# Redesigning a minibinder against an XRE family regulator

The target is a transcriptional regulator of the XRE family with a cupin sensor, and the sequence used here may be only one domain of the protein. The binding site is a set of strands and their neighboring loops, with a mix of hydrophobic, polar and charged side chains.

Target sequence: MSDMAVTTSGAPVPSRGALIGARLKAARLDRELTLAALAAATGISASTISRLESGKRQPNLELLIPLSATLEVTIDELVSDAAVPDPRVRPRLSKRWGAEVEMLSREGSAMQTVRMVLHRRDEEPELRSHEGFEWLYVLDGRLRLRLGEHDIVLKPGEAAEFATRVPHWLGSADDRPVEIIGIFSRDGERIHVRAQTEPDRRAGR

Starting binder sequence: SEVITIEVESSDDIDEVIELLKEVQESGEEPSFNINGETMYSIFEVAFLLLDLAEDEDQDDELIQLFQ

Predicted complex (target, then binder):
């Protein structure tokens, strides 16, 4: 959960300690930890953590090292001199595939984002299932999506989302390639997948 | 956690890594990998590397499917 910046019009620019404190609090809440639990894990008193989070205590490395380790964030993420880090990601291109397979997210991102061009395959689809969640969007061409008993075609501008535990397969719907953006994460547990409700009897035509 | 270390030198090695990636993906485990000395933190990064090393269309197709 990203913390919405609370803008106080007319207020002084927040100190670096206040910005670090807000980032610590957001990281703790994202992990659903109480102050007491974080204190127990780090050896730092709950009152000290509370004062750090509110900006009433100046952070130092002695405090940030165990906090960052327990919260699984880097010290750089906490102390960055920019209130918002530069958000730009340089896409990574395959040498063999060029722009047909393009990694759009940084290594280690909670959500992996890829832009892909999928070509028609002559083989019968083999459906796969695995942990996670997928959202996809068609940029060009027509995408055939097999999802449970669904066998549907998506056109440019259409999207789909599903838990990847539902058996699925993606490919071009015809002889032309299809271009998509796919987003994948392991946190799909919070999104219900409608594709497994009463099956579409037309599947497999 | 542990790091899965693999040297990829031949087409058979690529096939073996592809099968490993499928198993890891289906298991829900999140290991790190060291492939030819390079550390990677997800199956997607390994598949992306292997796309440049793949030697035939079947390998290409299987690697592309891992991004689904």

The binder has 68 residues, so higher numbers always belong to the target, and the rest belong to the binder unless stated otherwise. At the start, the binder's first helix lies against the target loop carrying R128 and H130. Its second helix crosses the stretch from R92 to M103, while its third helix and tail reach W97, V114, M116 and L170.

Every structure and outcome here is a model's prediction, not an experimental measurement. Each mutant is made from the best design so far and compared with it.

## E30L+D61Y

Where E30L+D61Y is made, the binder's predicted affinity climbs. In the third helix, D61 sits near the target's E123, one negative charge beside another. Tyrosine removes that pairing, rests against R121 and forms a hydrogen bond with W169. In a binder loop, L30 gives up the glutamate's salt bridge to R186 but still touches that arginine.

Trading repulsion for an aromatic contact is a plausible source of the gain, though neither replacement is tested alone. Both are carried forward.

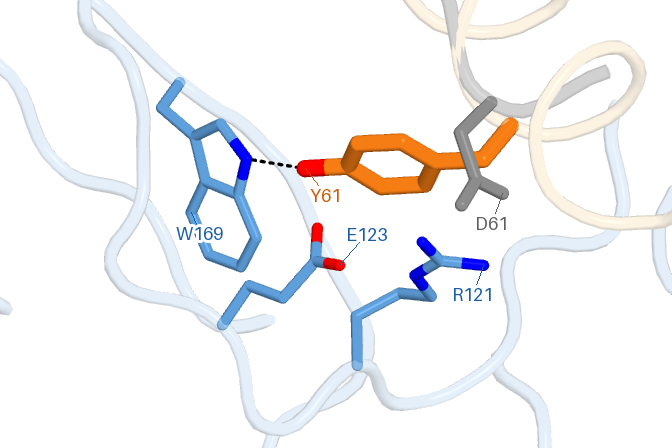
D61Y beside the target's R121, E123 and W169, with the old side chain in gray, the new one in orange and target residues in blue. Here and below, any dashes link polar atoms that lie close in one sampled model; the discussion ignores those that don't recur across predictions.

## E45D

Taken alone, E45D is predicted to bind less tightly than the best design so far. In the second helix, E45 forms a salt bridge with the target's R92 while lying close to the acidic E107. The shorter aspartate keeps both relationships and adds a hydrogen bond to the backbone of G108, so the contacts do not explain the loss. E45 stays.

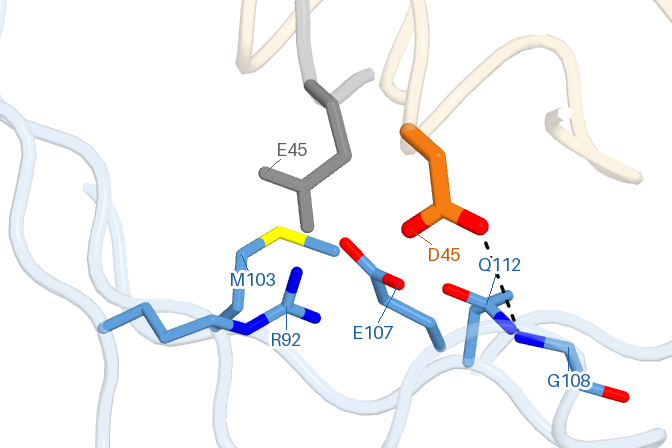
E45D among the target's R92, M103, E107, G108 and Q112.

## Q25K

The computed change in binding for Q25K is a decrease. In the first helix, Q25 hydrogen bonds to the target's R128 and leans on H130. Lysine keeps only the H130 contact. It cannot accept a hydrogen bond from arginine as glutamine can, and it brings a like charge, which probably accounts for the cost in this setting. The replacement is dropped.

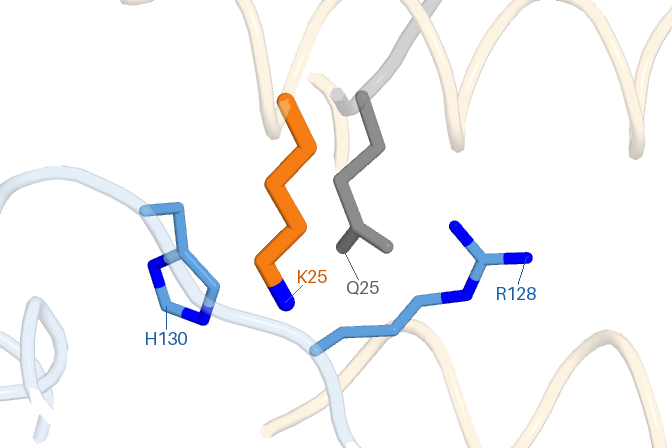
Q25K next to the target's R128 and H130.

## E45Q

With E45Q in place, modelled affinity slips. The neutral amide turns the like-charge pairing with the target's E107 into a hydrogen bond, but it forfeits the salt bridge to R92. Farther away, the binder's D60 loses its bridge to R96. The attraction to R92 seems to be worth more than the relief at E107, although the aspartate result shows that charge alone is not enough. Glutamate is retained.

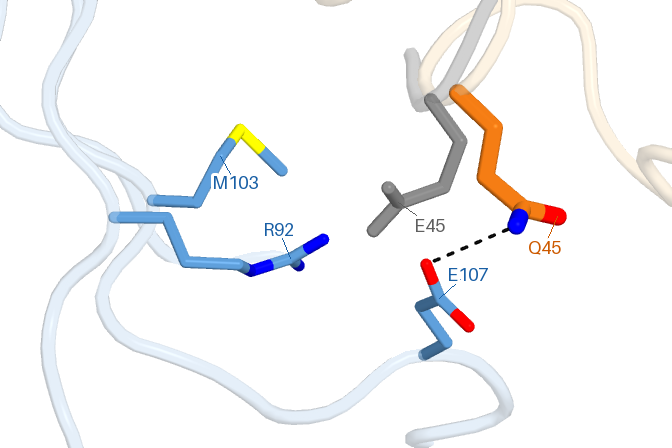
E45Q with the target's R92, M103 and E107.

## Q25Y+L51K

The Q25Y+L51K mutant is expected to bind far less tightly than the best design so far. It has no reliable predicted placement on the target, so its new contacts cannot be read. L51, in the second helix, normally sits against the target's S94 and V101, where a charged lysine may be hard to accommodate. Tyrosine at 25 may also disrupt the hydrogen bond to R128. Either could be responsible, and neither is kept.

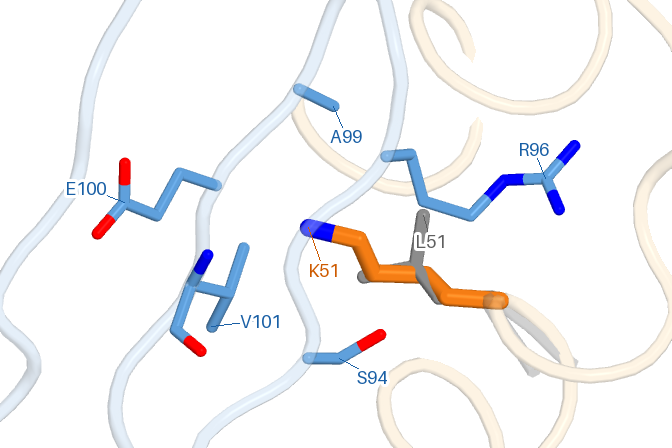
L51K laid onto the earlier design's pose, near the target's S94, R96, A99 and V101.

## F48H

For F48H, predicted binding decreases. From the second helix, F48 covers a strand surface formed by the target's R92, L93, S94, V101 and M103. Histidine touches the same residues and even hydrogen bonds to the backbone of V101. The likely drawback is that a smaller, more polar ring is a poorer partner for valine and methionine. F48 remains.

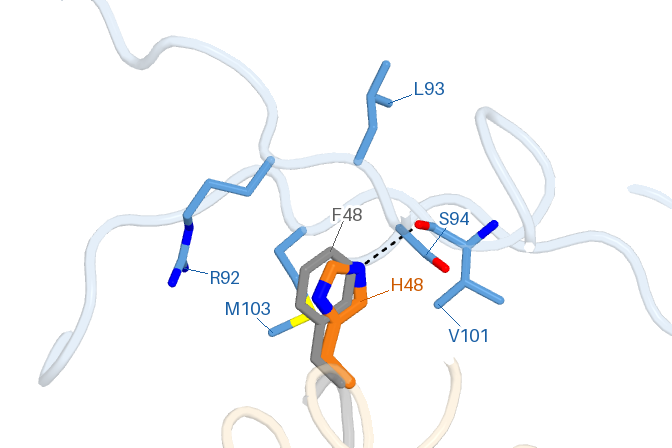
F48H against the target's R92, L93, S94, V101 and M103.

## L51Y+E57I

Where L51Y+E57I is made, computed affinity falls steeply, and no trustworthy bound arrangement emerges. Before the change, E57 in the third helix only grazes the target's W97 and R121, whereas L51 is seated against S94 and V101. A tyrosine too bulky for that seat is one reasonable guess, but the pair does not separate the two effects. Both replacements are discarded.

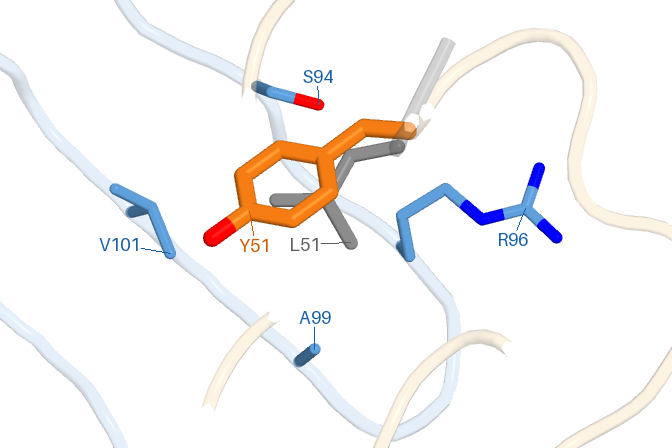
L51Y laid onto the earlier design's pose, with the target's S94, R96, A99 and V101.

## A54K

On its own, A54K is predicted to hold the target less tightly than the best design so far. A54 lies in the loop between the second and third helices and hydrogen bonds to the target's R96 through its backbone. Lysine preserves that bond without adding a contact of its own. Nearby, D52 gains contact with K95, while the L51 bond to R96 and the D58 salt bridge to R121 disappear. The cost may therefore be indirect, and alanine stays.

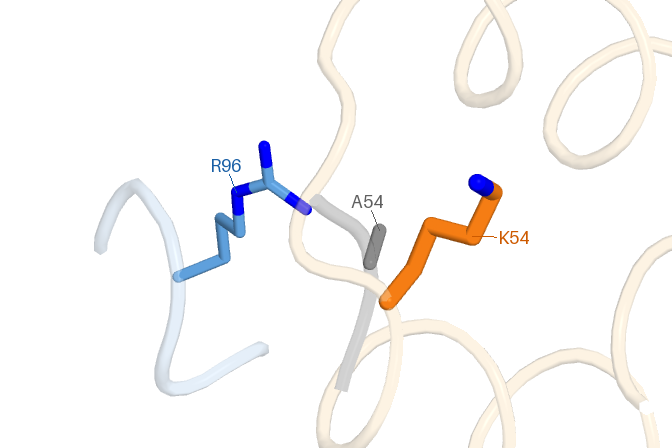
A54K beside the target's R96.

## E45K+Q68M

The modelled effect of E45K+Q68M is a decrease in binding, and the binder shifts on the target. K45 forms salt bridges with the target's E32 and E107, but now faces R92 with a like charge. At the binder's last position, methionine exchanges a hydrogen bond to the L170 backbone for wider hydrophobic contact, taking in M116, L118 and F184.

Given the earlier losses at position 45, the charge reversal is the likelier cause, and it could mask whatever methionine contributes. Neither replacement goes forward.

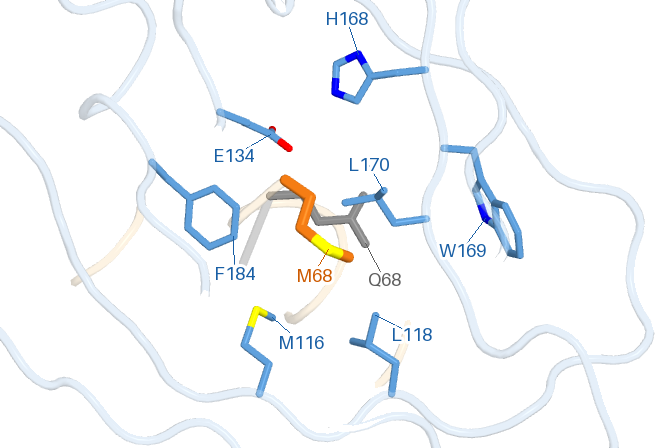
Q68M among target residues including M116, L118, L170 and F184.

## E26K

When E26K is introduced, predicted affinity drops. In the first helix, E26 makes a salt bridge with the target's R128. Lysine loses it and merely brushes S129 and H130, while the binder's K22 now has its own positive charge close to R128. An acid here probably helps to balance that cluster of basic side chains, and E26 is kept.

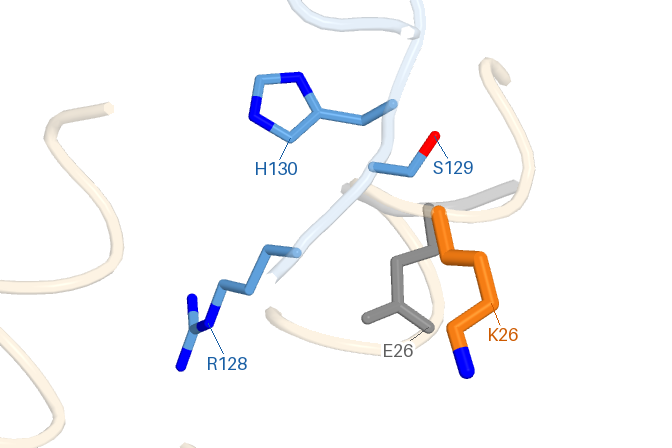
E26K near the target's R128, S129 and H130.

## K22A

Taken alone, K22A is expected to bind more weakly than the best design so far. In the first helix, K22 lies along the target's R128 and hydrogen bonds to it through the backbone. Alanine hardly reaches the arginine, and the salt bridge from E26 to R128 also goes. Despite its charge, the long lysine side chain appears to help hold R128 in position. It stays.

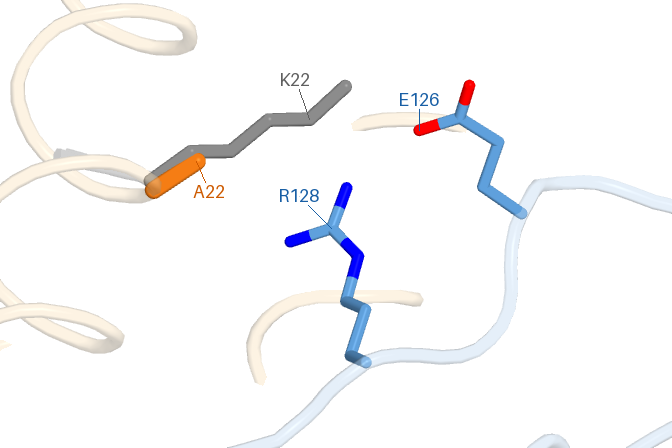
K22A with the target's E126 and R128.

## F48Y+F67L

The computed change for F48Y+F67L is a large decrease in binding. Y48 makes hydrogen bonds to the target backbone at R92, S94 and V101, but no longer lies against R92 and L93. In the third helix, F67 spans V101, M103, V114 and M116, whereas leucine reaches only M116. The binder also moves, breaking the links from Q25 and E26 to R128.

Lost hydrophobic coverage and a hydroxyl that demands polar partners could both contribute. Both phenylalanines are retained.

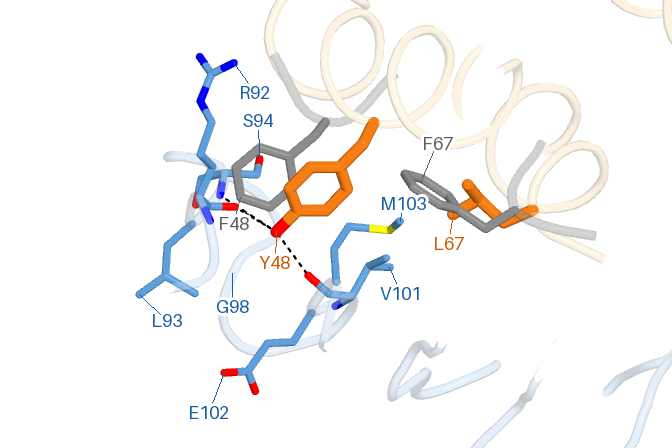
F48Y+F67L with target residues including R92, S94, V101 and M103.

## D60Y

Where D60Y is made, modelled affinity rises. In the third helix, D60 forms a salt bridge with the target's R96. Tyrosine gives up the charge pairing but lays its ring against R96, W97 and A99, and hydrogen bonds to both the side chain and backbone of S94. The binder's E57 also gains a salt bridge to R121.

This broader fit apparently outweighs the losses, which include the hydrogen bonds from D52 to S94 and from Y61 to W169. The mutant becomes the best design so far.

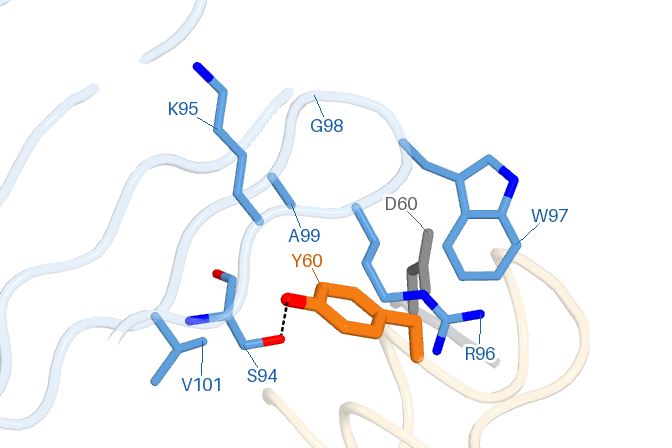
D60Y among target residues including S94, R96, W97 and A99.

## D52E

By itself, D52E is predicted to bind about as tightly as the best design so far. This second-helix position keeps its backbone hydrogen bond to the target's R96, and the longer glutamate also reaches S94. A new polar bond often gains little because it replaces bonds to water, which may be the case here. The design keeps D52.

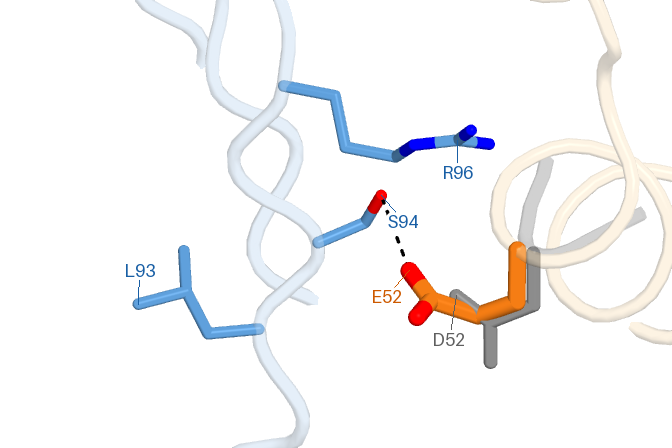
D52E beside the target's L93, S94 and R96.

## Q25K+L51M

For Q25K+L51M, computed binding is essentially unchanged. Methionine reproduces the leucine's contacts with the target's S94, V101 and R96, as suits a flexible hydrophobic residue of similar size. K25 again lacks the bond to R128, but this time hydrogen bonds to H130.

That bond, the methionine or the presence of Y60 might offset the cost seen earlier for Q25K alone. The pair is not adopted.

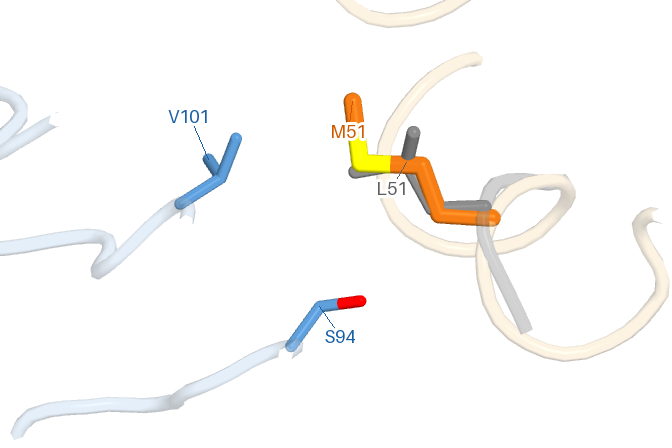
L51M against the target's S94 and V101.

## V3I

With V3I, predicted affinity is preserved. Position 3 is in the binder's first strand, and neither valine nor isoleucine makes lasting contact with the target. A conservative change away from the interface would be expected to matter little, and V3 stays.

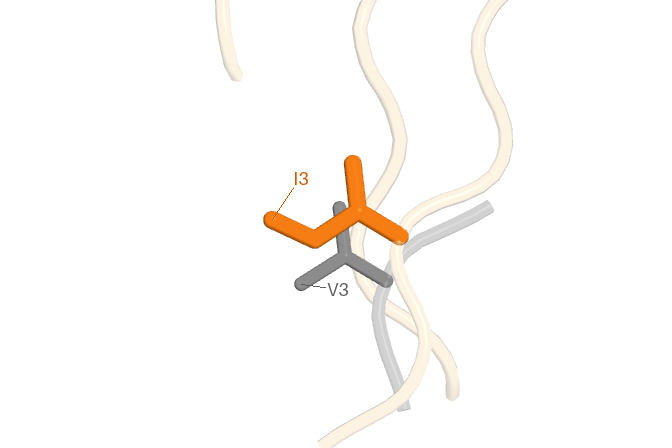
V3I, with no target residue close enough to be drawn.

## Q68F

Taken alone, Q68F is predicted to bind more tightly than the best design so far. The terminal glutamine touches the target's L170 and hydrogen bonds to its backbone. Phenylalanine loses that bond but fills a hydrophobic pocket lined by M116, L118, L136, L170, I180 and F184. Its own backbone bonds to H130 and H168, and the binder's Q65 takes over the bond to L170.

Burying the ring at little cost in hydrogen bonds probably explains the gain. Methionine reaches part of the same pocket in E45K+Q68M, which strengthens the suspicion that K45 causes that mutant's loss. Q68F is kept.

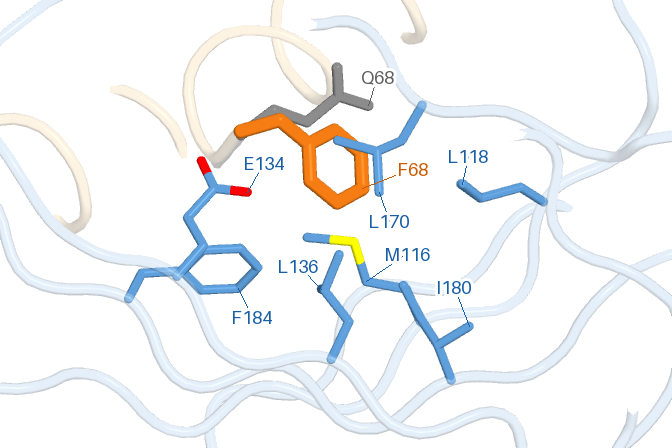
Q68F among the target's M116, L118, E134, L136, L170, I180 and F184.

## E30L+D60Y+D61Y+Q68F

The best design overall combines these four replacements. It is predicted to bind far better than the starting binder, and its interface is modelled with confidence.

Final binder sequence: SEVITIEVESSDDIDEVIELLKEVQESGELPSFNINGETMYSIFEVAFLLLDLAEDEDQYYELIQLFF

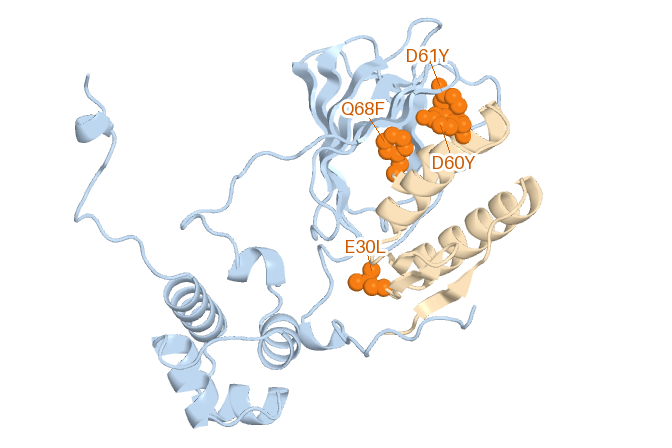
The whole final complex, with the target in pale blue, the binder in pale orange and the side chains of E30L, D60Y, D61Y and Q68F as orange spheres.

## What this target wants from a binder

The predictions favor large hydrophobic side chains across the target's strands. The binder's F48 and F67 cover the surface around V101 and M103, and F68 occupies the pocket by L136 and I180. At the more polar edge, they favor tyrosine, which can both pack and hydrogen bond: Y60 by S94 and W97, and probably Y61 by R121, although its benefit is seen only together with L30. Position 51 appears to suit a medium-sized hydrophobic residue such as leucine or methionine.

Around this core, the predictions favor keeping glutamate at 45 opposite the target's R92, and K22, Q25 and E26 near R128. They disfavor shortening or neutralizing E45, histidine at 48, and lone lysine replacements at 25, 26 or 54. The largest predicted losses come from pairs that put lysine or tyrosine at 51 or alter F48 and F67 together. An extra hydrogen bond alone brings no predicted gain here, whereas every improved mutant replaces an acid or amide with an aromatic ring that lies against the target.